User: The target here is a YchJ-like middle NTF2-like domain-containing protein from Psychrosphaera, possibly just one domain of it. Its site poses a mixed problem: greasy and aromatic side chains lie among acidic ones, so a binder must bury oil without stranding charge. The starting design is a 94-residue helical minibinder.

Target sequence: MSPCLCKSKEVSCPCQDIISAKRNADNPLQLMRSRYVAFATGTSDYLYQTSSNKLKLELTEQDLKAACMSCHFIGLTIVEATDTTVEFKADFIADGYLQQIHEQSYFVIEDDAWKYDSGELFDTPIIKIERNEQCPCGSGKKFKKCHAK
Starting design: MKKKVKKVLKIVLYLLRDEFEEREIFKPLFEEYLGEEFDEEDLDEFGFDLKEIKKQVKAFMFLIKAFGVKPEDAAKYMERYVEKLVEIQEKELQ

In silico complex, binder last:
């Protein structure tokens, strides 16, 4: 079985089982990791379904699809997790720039399931990727032969 | 430097207005920057690649929607994001 895109070190990562509804996320950290995988794979229906009712007032599945299509995610780092929050850094490439979402995320329970409710962003760098440098995705290829296509 | 960033953001929001200005998360942002009339001379930019900035700003707007940012915070995130893009482009013009 391929390593999980969420970069979990767990022996058996639950992300696909959670996304496929074989089980619920046990806590905000599991939910956040599964949502990262969904962002990376364009699974916008899952992102919509795991958003809180408050967030759904302002957000549509098409908005989530547009966000997924805008970015190629290349890494996830968990900074801290509590019973109701996760602080994470998600690295991505968008149109030749290496960027990051660094967020303190807040989660709530609705209908006995964890939902993503809101977030606060930290400042992050934007780095232009030069065509001949090594691609930041870690493939070992130059950017022009990897994510600059 | 603050004035330059706000002017660039105003221009980019004007160019993106049809897609985003009716969204509740962005209403305060658009009211702040486009509540007054837009002057076509504002399109005379500082030599920046406004197409590139617009493209990145559009992508960022979808991201902050997806990550549940509060409407009252959108302006500060957008200003800071544009500031970083301006800094990159100013270095390229040196």
């Amino acid at each position: 079985m391929s390593p999980c895109l969420c970069k979990s070190k767990e022996v058996s990562c639950p992300c696909q089982d959670i996304i496929s509804a074989k089980r619920n996320a046990d806590n905000p950290l599991q939910l956040m990791r599964s949502r990262y995988v969904a962002f990376a794979t364009g699974t916008s229906d899952y992102l919509y379904q795991t958003s809180s009712n408050k967030l759904k007032l302002e957000l549509t599945e098409q908005d989530l699809k547009a966000a997924c299509m805008s970015c190629h995610f290349i890494g996830l780092t968990i900074v801290e997790a509590t019973d109701t929050t996760v602080e994470f850094k998600a690295d991505f490439i968008a149109d030749g720039y290496l960027q990051q979402i660094h967020e303190q995320s807040y989660f709530v329970i609705e209908d006995d399931a964890w939902k993503y409710d809101s977030g606060e962003l930290f400042d992050t760098p934007i780095i232009k990727i030069e065509r001949n440098e090594q691609c930041p995705c870690g493939s070992g290829k130059k950017f022009k032969k990897c994510h600059a296509k | 430097m603050k004035k330059k960033v706000k002017k660039v953001l105003k221009i980019v929001l004007y160019l993106l207005r049809d897609e985003f200005e009716e969204r509740e998360i962005f209403k305060p942002l658009f009211e702040e920057y486009l509540g007054e009339e837009f002057d076509e001379e504002d399109l005379d930019e500082f030599g920046f690649d406004l197409k590139e900035i617009k493209k990145q700003v559009k992508a960022f707007m979808f991201l902050i929607k997806a990550f549940g940012v509060k409407p009252e915070d959108a302006a500060k995130y957008m200003e800071r994001y544009v500031e970083k893009l301006v800094e990159i482009q100013e270095k390229e013009l040196q």

What do the judgements about each replacement rest on?

Advisor: On computation alone. The structures are modelled, and each verdict on binding comes from how favourable a prediction model finds the interface; nothing is measured. Each trial is compared with the baseline, the best design so far.

User: Start with helix 5 of the binder. What does Tyr81→Ala do?

Advisor: It is predicted to diminish binding, so the baseline stays as it was. The binder's Tyr81 hydrogen-bonds to target Gln99 and packs against target Gln99 and Ile126. Ala81 keeps only a faint touch on Ile126. The binder's Arg80 also loses its salt bridge with target Asp123, although Leu85 gains packing on target Tyr97. The likely reason is size: alanine is too small to replace the tyrosine's contacts.

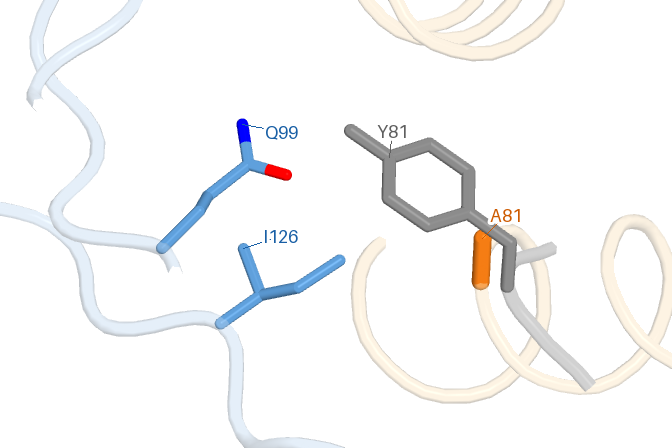
Tyr81→Ala on the binder, with the old side chain in gray, the new one in orange and target residues Gln99 and Ile126 in blue. Each close-up shows one of several predicted models, with close polar atoms joined by dashes; the text goes by what most predictions agree on, which may be fewer bonds.

User: Further along the same helix, what about Gln89→Arg?

Advisor: This one ranks higher than the baseline and is carried forward, so Arg89 is now part of the design. The binder's Gln89 has no steady target contact, and Arg89 only grazes target Tyr97. Elsewhere, the binder's Lys65 gains a side-chain hydrogen bond to the backbone of target Glu58 and packing on Leu59, while Gln56 loses its hydrogen bond to target Gln99. Added positive charge may suit a site rich in acids, but the direct contacts are too thin to settle it.

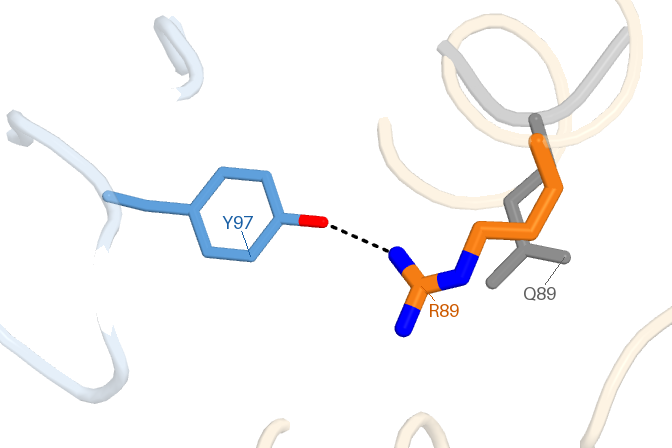
Gln89→Arg on the binder, beside target residue Tyr97.

User: Now helix 4. What happens with Lys55→Gln?

Advisor: Binding is predicted to stay about the same, and the baseline is kept. The binder's Lys55 packs on target Asp95 and forms a salt bridge with it; neutral Gln55 hardly reaches that residue. This salt bridge, at the level of the prediction, seems to contribute little.

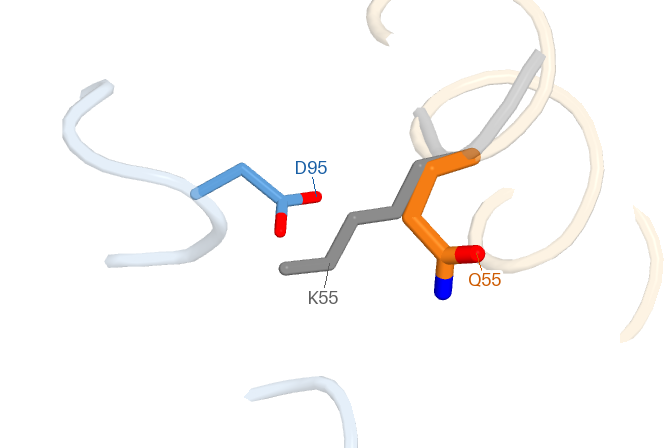
Lys55→Gln on the binder, beside target residue Asp95.

User: Next comes a pair, Arg23→Leu/Leu85→Met, one in a loop and one on helix 5.

Advisor: Together they rank level with the baseline, which does not change. In the loop, the binder's Arg23 gives up a salt bridge with target Asp63, and Leu23 packs on target Glu58 instead. On helix 5, Leu85 packs on target Ile126, while Met85 reaches both Ile126 and Tyr97. Methionine is also greasy, which may be why the change at 85 is tolerated, though the pair cannot show what either replacement does alone.

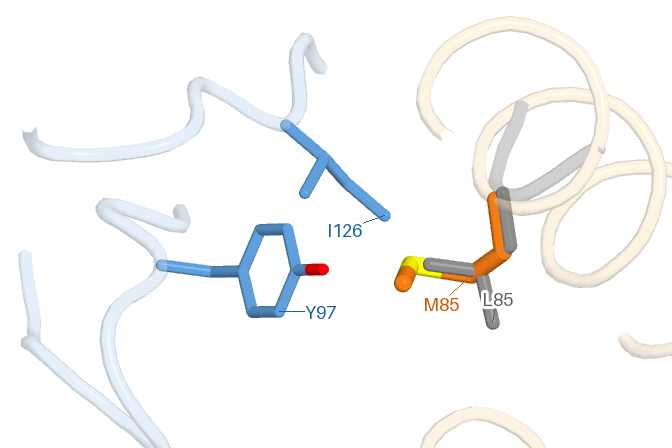
Leu85→Met on the binder, beside target residues Tyr97 and Ile126.

User: Back on helix 4, how does Phe67→Asn fare?

Advisor: It ranks lower, and the baseline stands. The binder's Phe67 packs against target Phe39, Phe88, Ile101 and Glu103, and its backbone hydrogen-bonds to target Tyr116 and Gly119. Asn67 keeps those backbone bonds and adds a side-chain hydrogen bond to Tyr116, but the packing disappears. The inference is that a small polar side chain cannot repay the loss of a large aromatic one in this greasy pocket.

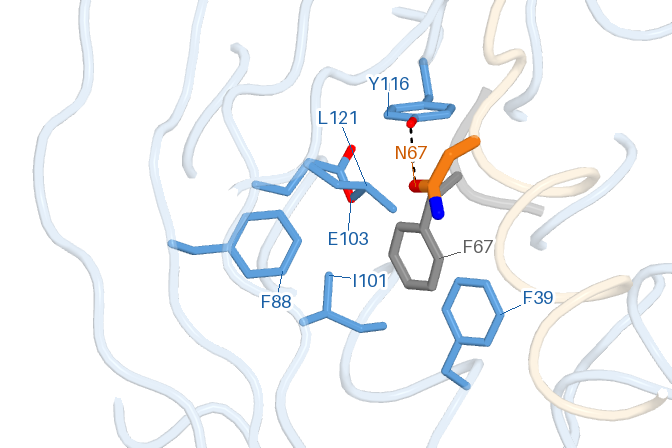
Phe67→Asn on the binder, beside target residues Phe39, Phe88, Ile101, Glu103, Tyr116 and Leu121.

User: And Gln56→Leu, also on helix 4?

Advisor: No real change is predicted, so the baseline remains. The binder's Gln56 packs on target Tyr97; Leu56 does too, and adds contact with target Asp95. Leucine's greasy surface suits the tyrosine but offers nothing to the acid, which may be why the extra contact brings no gain.

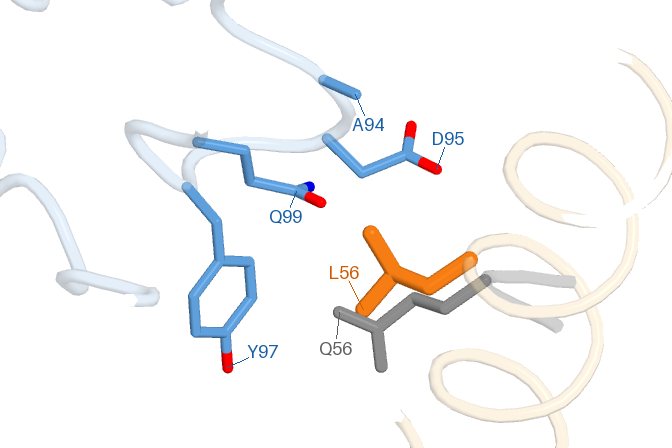
Gln56→Leu on the binder, beside target residues Ala94, Asp95, Tyr97 and Gln99.

User: What does Lys65→Tyr do on that helix?

Advisor: It leaves predicted binding much as it was, and the baseline is retained. The binder's Lys65 has a salt bridge with target Asp63, a side-chain hydrogen bond to the backbone of Glu58, and packing on Leu59. Tyr65 keeps just a light touch on Leu59. Meanwhile the binder's Ile25 picks up packing on target Glu58 and Leu59, and Leu63 on Ile101. Those new greasy contacts may offset the lost charge pairing.

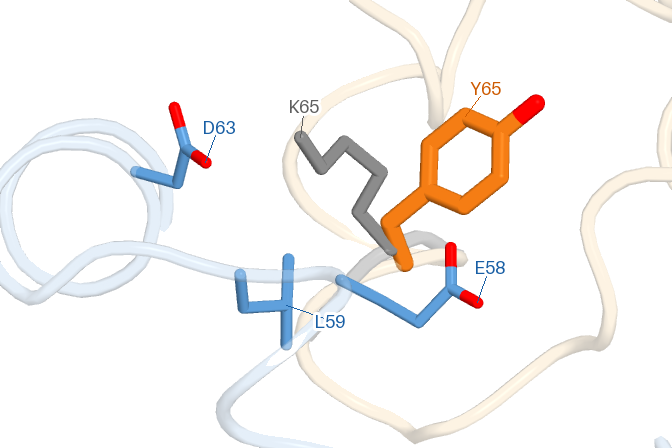
Lys65→Tyr on the binder, beside target residues Glu58, Leu59 and Asp63.

User: Return to position 55, this time with the charge reversed: Lys55→Glu.

Advisor: It too comes out about even, and the baseline is unchanged. The binder's Lys55 pairs with target Asp95, whereas Glu55 barely meets it. Like charges repel, yet the contact is so slight that repulsion may count for little. With Gln55 also neutral, this position looks permissive.

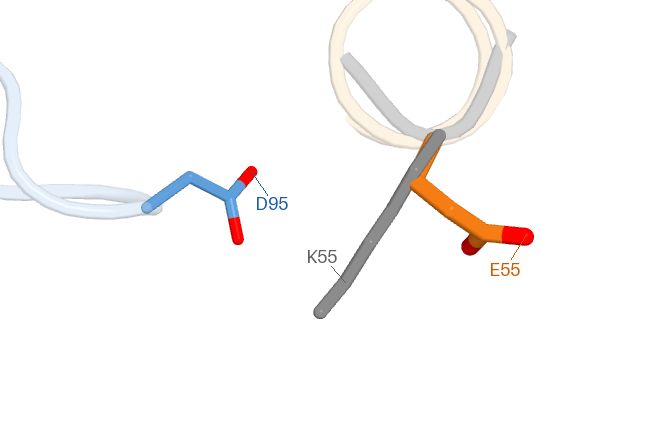
Lys55→Glu on the binder, beside target residue Asp95.

User: On helix 5, what about Leu85→Arg?

Advisor: It is predicted to diminish binding greatly, and the baseline stays. The binder's Leu85 packs on target Ile126. Arg85 drops that for a salt bridge with target Asp95 and a hydrogen bond and packing with Tyr97. In the same model, the binder's Lys55 loses its contacts with Asp95, and Phe67 loses packing on Ile101. A charged side chain probably suits this greasy spot poorly, even with an acid in reach.

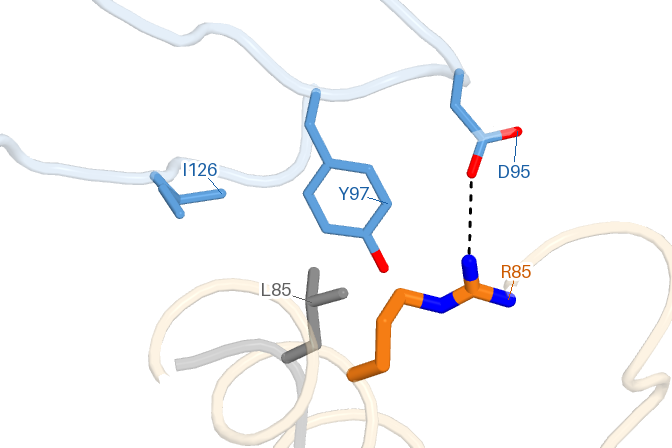
Leu85→Arg on the binder, beside target residues Asp95, Tyr97 and Ile126.

User: Try the loop after helix 4: Val69→Ala.

Advisor: The design ranks about level, so the baseline holds. The binder's Val69 packs on target Leu121, while Ala69 only brushes target Gly119. Elsewhere, the binder's Ile64 gains packing on Leu121 and Leu63 on Ile101, which may make up for the smaller side chain.

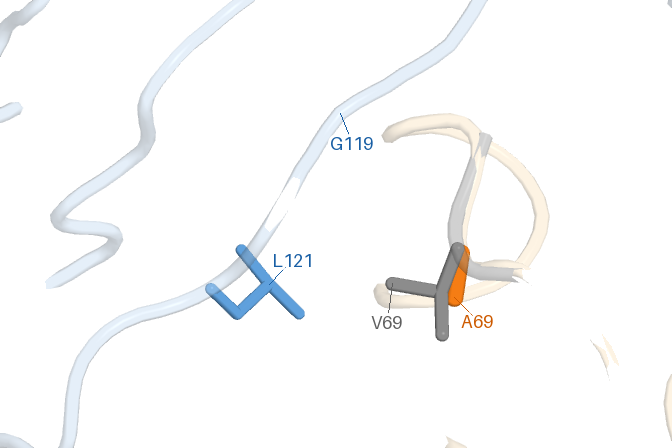
Val69→Ala on the binder, beside target residues Gly119 and Leu121.

User: Another pair: Ala66→Gly on helix 4 with Arg80→Gln on helix 5.

Advisor: The pair ranks lower, and the baseline is kept. The binder's Ala66 packs on target Phe39, but Gly66 makes only loose contacts there. Arg80 packs on target Asp123 and forms a salt bridge with it; Gln80 retains the packing without the charge pairing. Either loss could matter, and this trial cannot separate them.

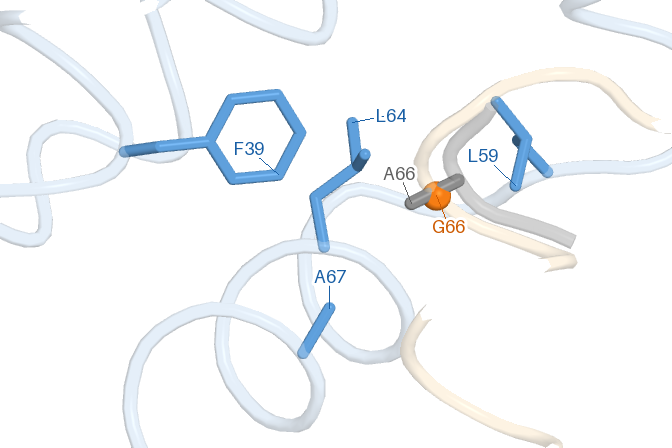
Ala66→Gly on the binder, beside target residues Phe39, Leu59, Leu64 and Ala67.

User: Then Phe62→Tyr on helix 4 together with Glu92→Gly on helix 5?

Advisor: Predicted binding hardly moves, and the baseline remains. The binder's Phe62 and its replacement Tyr62 both pack on target Asp63, Ala66 and Ala67. Glu92 has a salt bridge with target Lys128, and Gly92 has no steady contact. The aromatic ring is preserved at 62, but the combination could hide opposing effects.

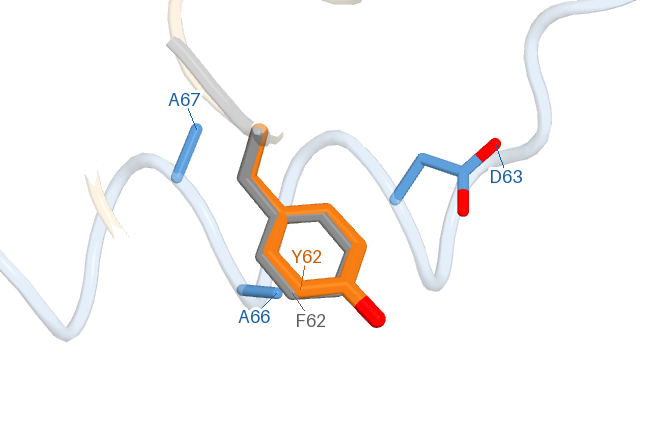
Phe62→Tyr on the binder, beside target residues Asp63, Ala66 and Ala67.

User: Position 81 again, now with an acid: Tyr81→Asp.

Advisor: This ranks lower, leaving the baseline in place. The binder's Tyr81 hydrogen-bonds to target Gln99 and packs on Ile126; Asp81 keeps the packing but not the hydrogen bond. The binder's Gln56 now bonds to Gln99 instead, while Lys65 loses its contacts with target Glu58 and Leu59. As with Ala81, the aromatic ring is gone, which is a plausible common cause.

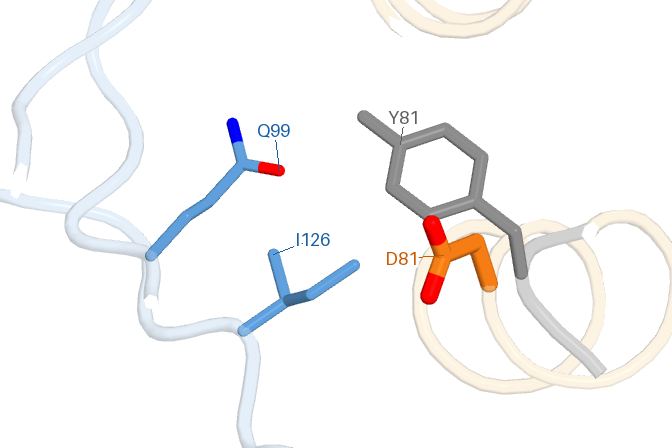
Tyr81→Asp on the binder, beside target residues Gln99 and Ile126.

User: What if Arg23→Leu is combined with Phe62→Tyr?

Advisor: The pair is predicted to boost binding, and both replacements join the baseline. The binder's Arg23 loses its salt bridge with target Asp63, and Leu23 packs on Glu58. Tyr62 keeps Phe62's packing on target Asp63, Ala66 and Ala67. The binder's Ala66 and Phe67 lose packing on target Phe39, so the contacts don't explain the gain. Each replacement was also level with the baseline in a different pair, so neither can claim the credit.

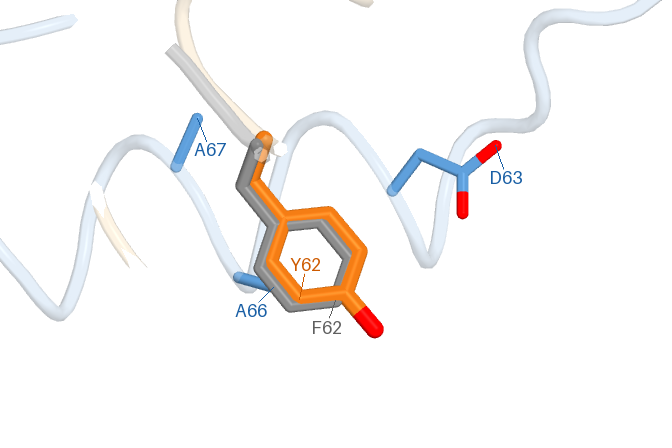
Phe62→Tyr on the binder, beside target residues Asp63, Ala66 and Ala67.

User: From that new baseline, what do Gly35→Ile, in a loop, and Tyr81→His do?

Advisor: They leave the ranking about where it was, and the baseline stays. Position 35 of the binder has no steady target contact before or after. Tyr81 hydrogen-bonds to target Gln99 and packs on Ile126; His81 touches both only lightly. Histidine is still aromatic, unlike Ala81 or Asp81, which may soften the loss, though Ile35 could also contribute.

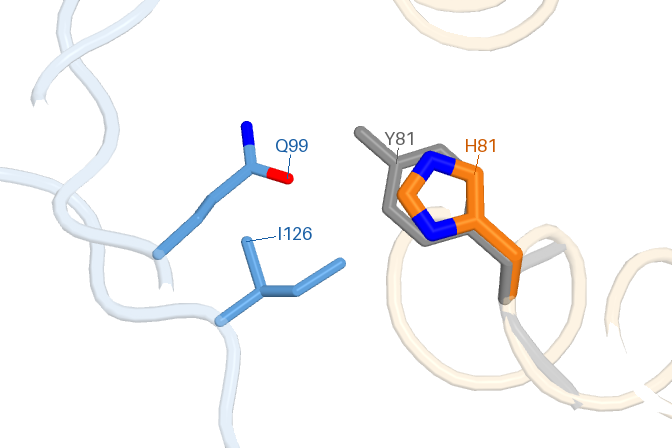
Tyr81→His on the binder, beside target residues Gln99 and Ile126.

User: And Glu24→Gln on helix 2 with Gly68→Gln in a loop?

Advisor: Together they are predicted to diminish binding, so the baseline is not replaced. The binder's Glu24 packs on target Glu58 and hydrogen-bonds to it through its backbone; Gln24 has no steady contact. Gly68 lies lightly against target Leu55, Ser118 and Gly119, while Gln68 packs on Leu55 and forms a backbone bond with Gly119, as Phe67 loses its own. Losing the anchor at 24 may hurt, but the trial doesn't isolate it.

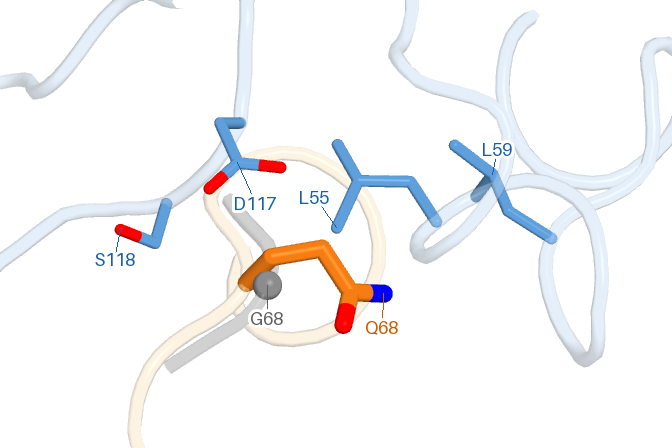
Gly68→Gln on the binder, beside target residues Leu55, Leu59, Asp117 and Ser118.

User: Which design ends up best, then?

Advisor: The one carrying Gln89→Arg and Arg23→Leu/Phe62→Tyr, which ranks higher than the start. In its final model, the binder's Arg89 hydrogen-bonds to target Tyr97.

Final design: MKKKVKKVLKIVLYLLRDEFEELEIFKPLFEEYLGEEFDEEDLDEFGFDLKEIKKQVKAFMYLIKAFGVKPEDAAKYMERYVEKLVEIREKELQ

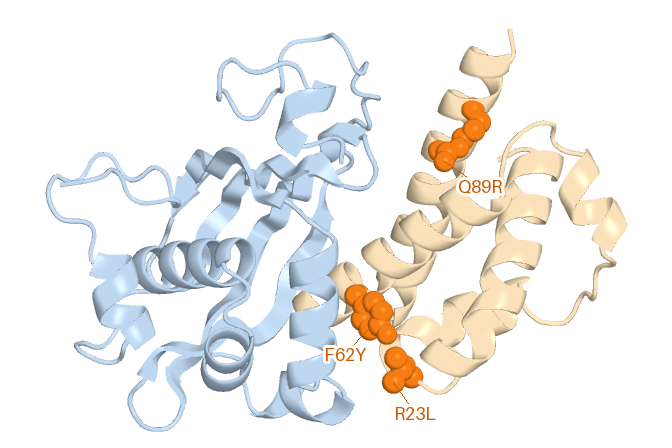
The whole final complex, with the target in pale blue, the binder in pale orange and the side chains that differ from the start as orange spheres.

User: What does this target want from a binder?

Advisor: The predictions favor a greasy core with charge kept to its edges. At binder position 67, they favor a large aromatic side chain against target Phe39, Phe88 and Ile101, not a small polar one. Position 85 wants a greasy side chain by target Ile126: arginine ranks far lower, while methionine is tolerated in a pair. Position 81 favors tyrosine over alanine or aspartate; histidine may serve, though it was tried only alongside another replacement.

Arginine at 89 is favored, for reasons the contacts leave unclear. Leucine at 23 with tyrosine at 62 is favored as a pair. Positions 55, 56, 65 and 69 tolerate the changes tried, so a salt bridge in the model is no guarantee of a predicted gain. It seems prudent to avoid changing 66 with 80, or 24 with 68, in the ways tried, though which member of each pair does the harm remains open. Whether any of these designs really binds is unknown.